User: What chemical problem does this site pose? The target is a phage tail assembly chaperone from Exiguobacterium: METADRYAHEVDEASQNEVVQEKQYVSFSDLMDIDVSNRRAGSVKMMSIDGKWFEIPITALDADEESKIRKEAIKKKHGPRGQITEELDELKYNSLIVDKALDSRRTEISFRSPDLASKLGLPVPLPELIIPKLFGTVSLADASREVIALSGLDEPDGAMGK
The starting minibinder is: MSEEIEKIIDELYEEIFRLESELFSKKYDEEYDEEEARKFLDKQKSKMSDEEFISYLREAIRILKKMLKEVEENQ

Predicted starting complex, target first:
């Protein structure tokens, strides 16, 4: 009787070892420790229209922020037979991504600055009007892709874009 | 008349504030700060003649209306 009880305890200890292996997966305590206010930080380089490189501090975006920007950047086109097709306005999309990702904690720069808009001859301080006047189109697209990668929102290599 | 010009500018200010408030709410998901917008416009006003400033404000309104139309078409 006592020998069987000791074996039962030893089996319980072996079960605790399997529980330790199960702790290699994310625990609920690990989830509770995630600091959702402390997003991944990085930087991007963008070439200005006049050929200068700028390093811009950025933070990761969440999926809802990216989705809202993507929806905003959709243009609807009416085809010859009255059908509606949707096309992404890439310049607008990339500008809004960079604007949203700008890390205001690490820079005084703002793409919504009225003074910057005034310098550029714009009467309104809108980032999708300001950013294309400051930076080259390819460089801006590259920066947007880096923001998306930092955010974990990019697709793996070999996946077809949708 | 100077009073007529001031009335025109005031009406253009109110239109800009209305359009920007709607745009910020629908597009940027941000609260609109009318006091900061007024300070900016007052600063621009001091840099221009009245005629230049009225043209400036009308161009701002044109751009804001275009942007709001685009937002509404995408909803």
């Amino acid at each position: 009787m006592e020998t069987a009880d000791r074996y039962a305890h030893e089996v319980d200890e072996a079960s605790q070892n399997e529980v330790v292996q199960e702790k290699q997966y994310v625990s609920f305590s690990d989830l509770m420790d995630i600091d959702v206010s402390n997003r991944r930080a990085g930087s991007v380089k963008m070439m200005s229209i006049d050929g200068k490189w700028f390093e811009i501090p950025i933070t990761a975006l969440d999926a809802d922020e990216e989705s809202k920007i993507r929806k905003e950047a959709i243009k609807k086109k009416h085809g010859p037979r009255g059908q509606i097709t949707e096309e992404l306005d890439e310049l607008k999309y990339n500008s809004l991504i960079v604007d949203k990702a700008l890390d205001s904690r690490r820079t005084e720069i703002s793409f919504r600055s009225p003074d910057l808009a005034s310098k550029l001859g714009l009467p309104v301080p809108l980032p999708e009007l300001i950013i294309p006047k400051l930076f080259g189109t390819v460089s801006l697209a590259d920066a947007s892709r880096e923001v998306i990668a930092l955010s974990g929102l990019d697709e793996p290599d070999g996946a077809m874009g949708k | 008349m100077s009073e007529e010009i001031e009335k025109i500018i005031d009406e253009l200010y109110e239109e800009i504030f209305r359009l920007e408030s709607e745009l910020f709410s629908k597009k940027y998901d941000e609260e609109y700060d009318e006091e900061e917008a007024r300070k900016f416009l007052d600063k621009q006003k001091s840099k221009m003649s009245d005629e230049e400033f009225i043209s400036y404000l009308r161009e701002a309104i044109r751009i804001l209306k275009k942007m709001l139309k685009e937002v509404e078409e995408n909803q």

Reply: The site mixes charged side chains, many on helices, with a loop rich in proline, valine and leucine. A binder has to cover nonpolar surface without stranding the nearby charges. Every structure and outcome here is predicted, and none is measured. The starting design has no reliable placement on the target.

User: What does Q44E, in the binder's second helix, do?

Reply: It ranks about level with the start, which remains the incumbent. The amide becomes an acid, but the binder still finds no dependable position.

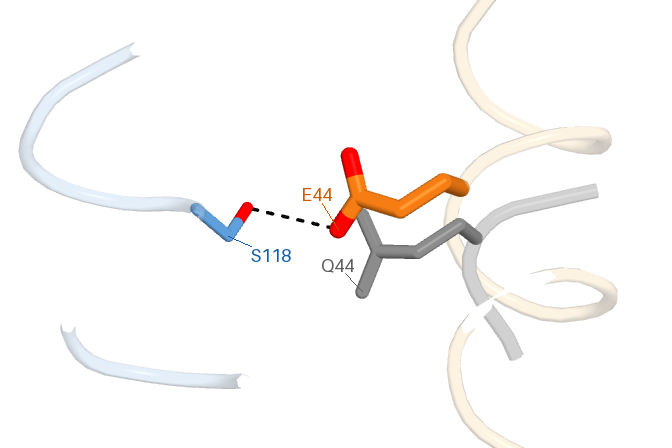
Q44E near target S118, with the old side chain gray, the new one orange and target residues blue. These views use one predicted model apiece and draw its polar contacts as dashes; a bond that most other predictions lack is treated as absent in the text.

User: And D29Q in the loop, with N74E in helix 3?

Reply: The calculation disfavors the pair, so it is dropped. One acid goes and another arrives, but with placement still uncertain, contacts cannot explain the result.

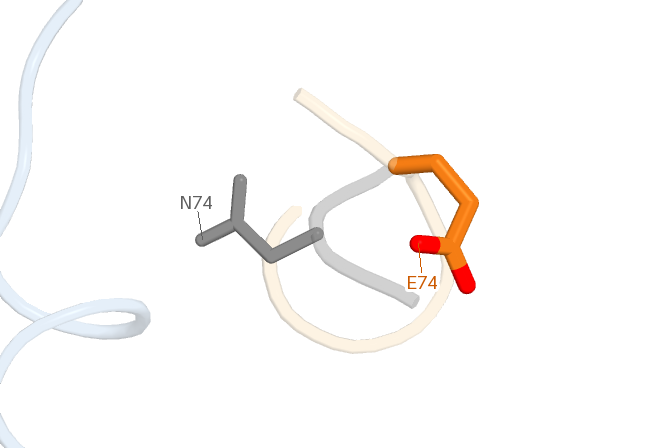
N74E, with the old binder overlaid on the new pose and no target residue near enough to draw.

User: What about E20K in helix 1, with Q44M?

Reply: This design ranks lower and is discarded. It reverses a charge and adds a nonpolar side chain, yet offers no trustworthy interface to interpret.

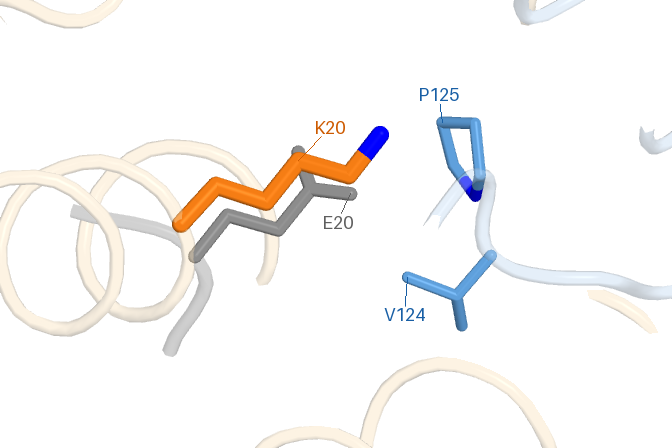
E20K beside target V124 and P125.

User: How do E20M and the loop swap Y28D fare?

Reply: They are predicted to boost binding, and this design becomes the incumbent. A defined pose emerges: binder M20 rests against target V124, and binder D28 forms a salt bridge with target K68. Methionine plausibly suits the greasy valine better than glutamate does, though neither swap can claim the gain alone.

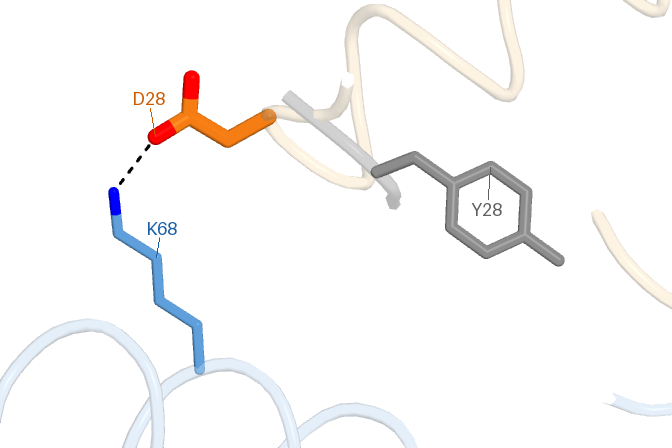
Y28D and target K68, with the old binder overlaid on the new pose.

User: What happens with K27R in helix 1?

Reply: The calculation favors it by a wide margin, so it carries forward. The lysine already bridges target E72 and E128. Arginine keeps those bridges, reaches target L96 and hydrogen-bonds through its backbone to target K100. Its broad guanidinium group probably spans the acids better, despite the nearby positive charge of target K92.

Elsewhere, binder M20 and L23 replace F24 and M67 against target L126. Binder D29 pairs with target K100, while binder K43 loses its bridge to target D115.

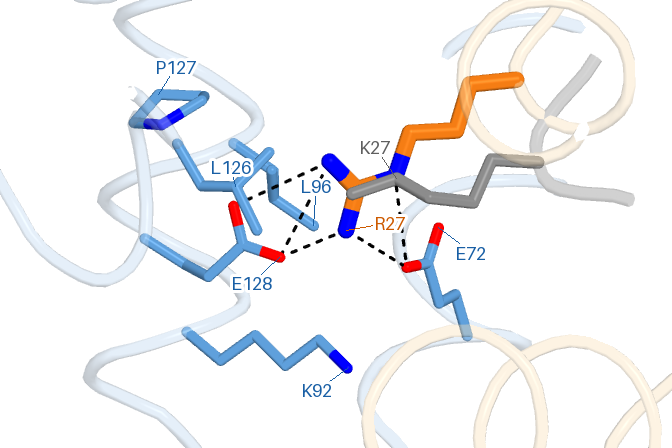
K27R among target E72, K92, L96, L126, P127 and E128.

User: And F40Y in helix 2, with M67R in helix 3?

Reply: The ranking hardly moves, and the incumbent stays. Tyrosine lies against target P114 and S118 just as phenylalanine does. Binder R67 turns a simple contact with target E128 into a salt bridge, but sits near target K92, so attraction and repulsion may cancel.

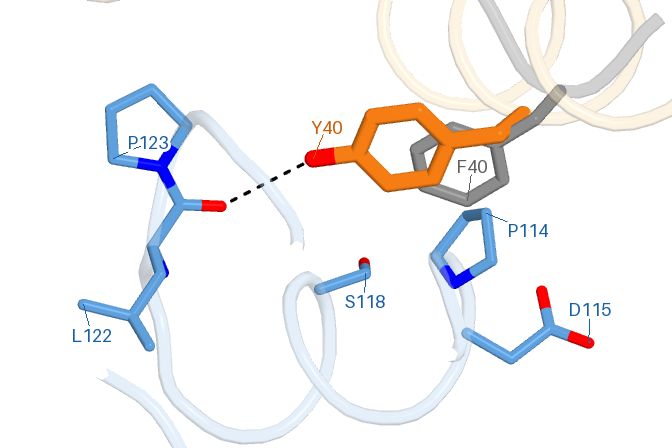
F40Y beside target P114, D115, S118, L122 and P123.

User: What about F40V, with A60R in helix 3?

Reply: These are predicted to diminish binding sharply and are rejected. The smaller V40 keeps target P114 but trades S118 for D115. Binder R60 retains alanine's contact with target P123 and hydrogen-bonds to its backbone. The pose shifts, pulling binder M20 and L23 off target L126 and breaking binder D28's bridge to target K68. Either the lost ring or the added bulk could be responsible.

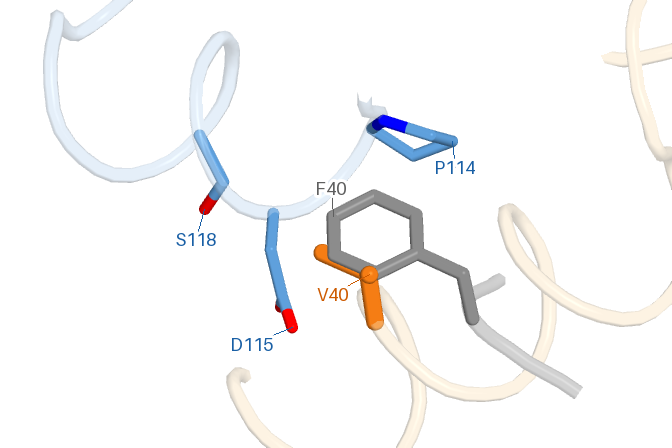
F40V beside target P114, D115 and S118.

User: How does F24Y in helix 1 do?

Reply: It ranks higher and joins the incumbent. Phenylalanine only grazes target R112, whereas tyrosine lies against it and makes a hydrogen bond. The added hydroxyl likely gives the arginine a polar partner while preserving the ring.

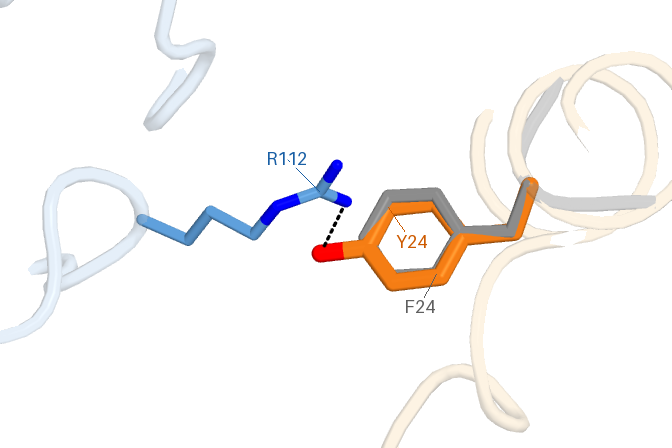
F24Y beside target R112.

User: And E36L in helix 2, with M67Y?

Reply: The calculation is essentially indifferent, so neither is kept. Binder position 36 only brushes target P114 either way. Binder Y67 extends from target E128 onto L126 and L129, but binder Y24 loses its hydrogen bond to target R112, perhaps offsetting the extra coverage.

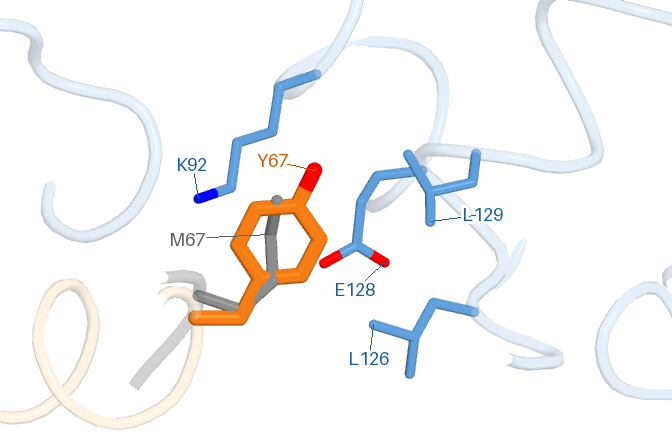
M67Y among target K92, L126, E128 and L129.

User: What does E36W do alone?

Reply: It is disfavored by the calculation and left behind. Tryptophan settles against target S113 and P114, where glutamate hardly reaches. The contacts do not explain the decline, but covering more surface is evidently no guarantee.

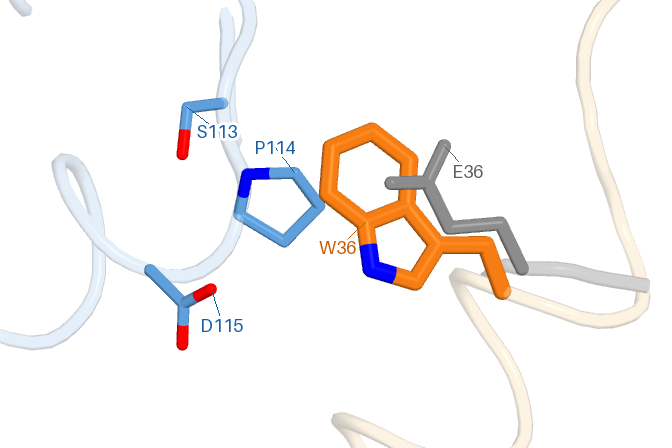
E36W beside target S113, P114 and D115.

User: What about M20I with R27M?

Reply: The design ranks far lower and is dropped. The binder loses its reliable placement, so M20's contacts with target P125 and L126 and R27's network can no longer be traced. Methionine cannot form arginine's salt bridges, a plausible cause, but branched isoleucine may also fit poorly.

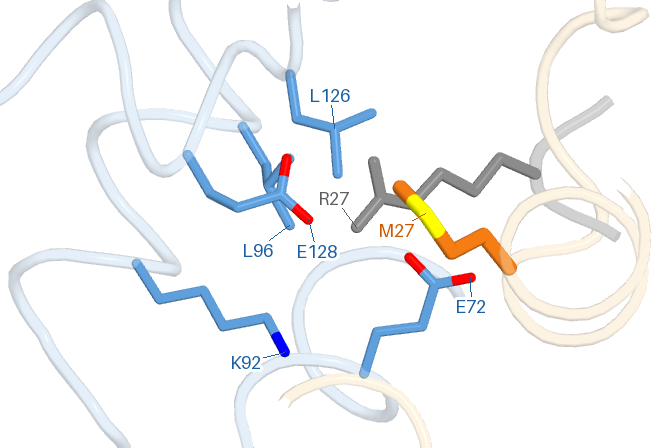
R27M among target E72, K92, L96, L126 and E128.

User: And M67I with E70T, both in helix 3?

Reply: Predicted binding gets a boost, making this the incumbent. Binder 67 gives up its close contact with target E128, and binder 70 its salt bridge with target K92. Both new side chains merely skim the target. Meanwhile, the backbones of binder D28 and E73 gain hydrogen bonds to target K100 and K76, respectively. Shorter side chains may let the binder seat better, although their separate effects are unknown.

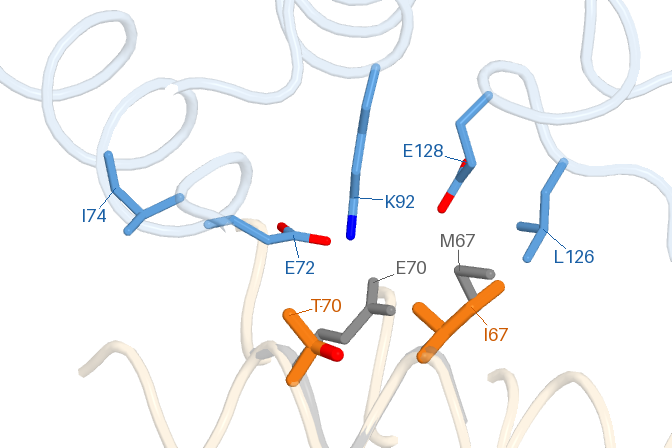
M67I and E70T near target E72, I74, K92, L126 and E128.

User: What does L64N, in the same helix, do?

Reply: It ranks about the same, so leucine stays. The polar asparagine largely withdraws from target V124, while the backbone of binder K26 gains a hydrogen bond to target K68. The leucine contact appears dispensable or compensated.

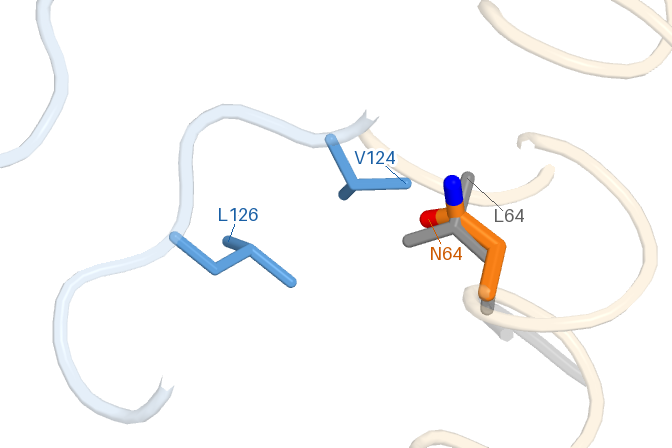
L64N near target V124 and L126.

User: How about Y56M and V71I, also in helix 3?

Reply: Predicted binding is nearly unchanged, and the incumbent holds. Binder 56 still meets target P123, and binder 71 still meets target E72. Other contacts reshuffle: binder Q44 gains a hydrogen bond to target S118, for example, while binder Y24 loses its bond to target R112.

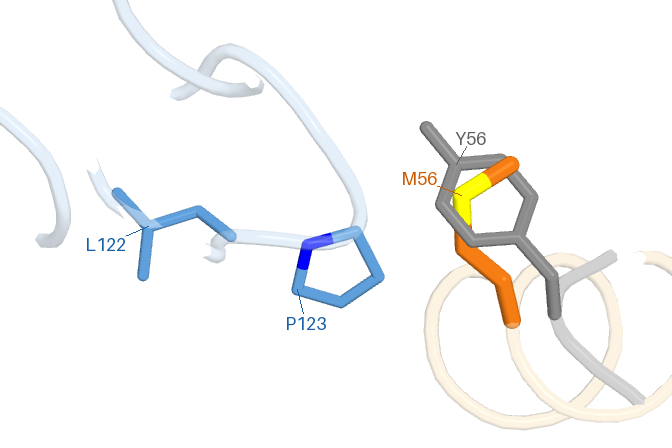
Y56M, from the paired swap, beside target L122 and P123.

User: And Y56M by itself?

Reply: It also ties with the incumbent and is not adopted. Methionine covers target P123 in tyrosine's place, suggesting that a ring is optional here and that V71I adds little. Binder Q44 again bonds to target S118 and binder E59 reaches P123, while binder M20 leaves target P125 and binder K43 loses its bridge to target D115.

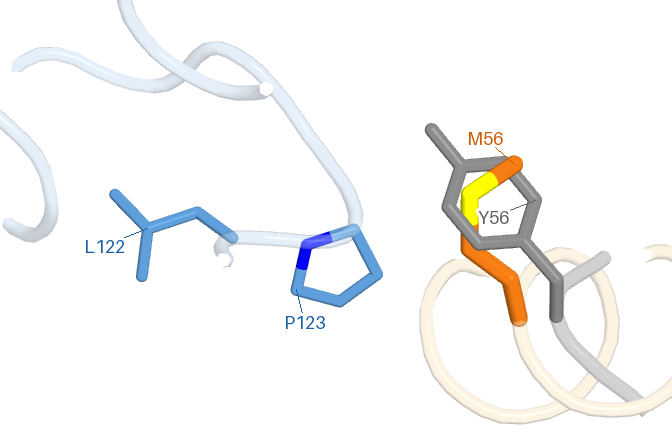
Y56M alone, beside target L122 and P123.

User: What happens with R27Q and D29G?

Reply: The calculation strongly disfavors them, so both are discarded. Neutral Q27 touches and hydrogen-bonds to target E72, but arginine's salt bridges and its contacts with target L96 and K100 disappear. Glycine surrenders binder D29's bridges to target K100 and R112, and binder Y24 also leaves R112. The lost charge pairing probably matters, though the swaps cannot be separated.

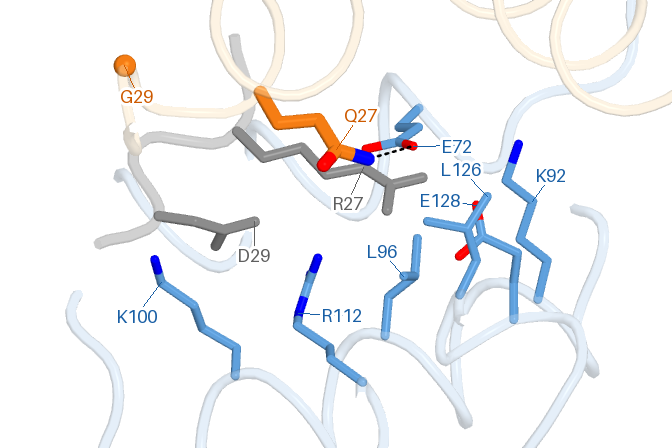
R27Q and D29G among target E72, K92, L96, K100, R112, L126 and E128.

User: Which design comes out best?

Reply: The one carrying E20M, F24Y, K27R, Y28D, M67I and E70T ranks far higher than the start, with a confidently predicted interface: MSEEIEKIIDELYEEIFRLMSELYSKRDDEEYDEEEARKFLDKQKSKMSDEEFISYLREAIRILKKILKTVEENQ

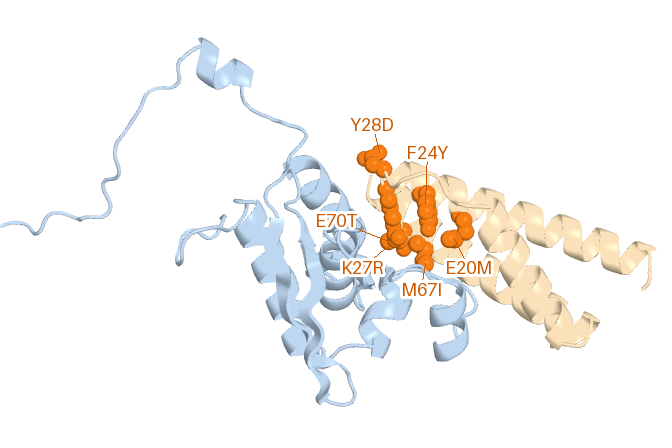
The final complex, with the target pale blue, the binder pale orange and side chains changed from the start as orange spheres.

User: So what does this target want?

Reply: The predictions favor matched charges beside a nonpolar patch. The clearest single-swap preferences are arginine at binder 27, between target E72 and E128, and tyrosine at binder 24, against target R112. Binder D28 and D29 supply acids for target K68, K100 and R112, while binder K43 pairs with target D115.

Binder M20, L23, Y56, A60, I63 and L64 cover the target loop from P123 to L126, with some latitude at 56 and 64. An aromatic ring at binder 40 suits target P114, and the compact I67 and T70 are favored together. Near the binder's end, E73 and N74 add hydrogen bonds involving backbone atoms.

The predictions argue against tryptophan at binder 36. They also warn against neutralizing 27 or 29, branching 20, shrinking 40 or enlarging 60, although that evidence comes only from paired swaps.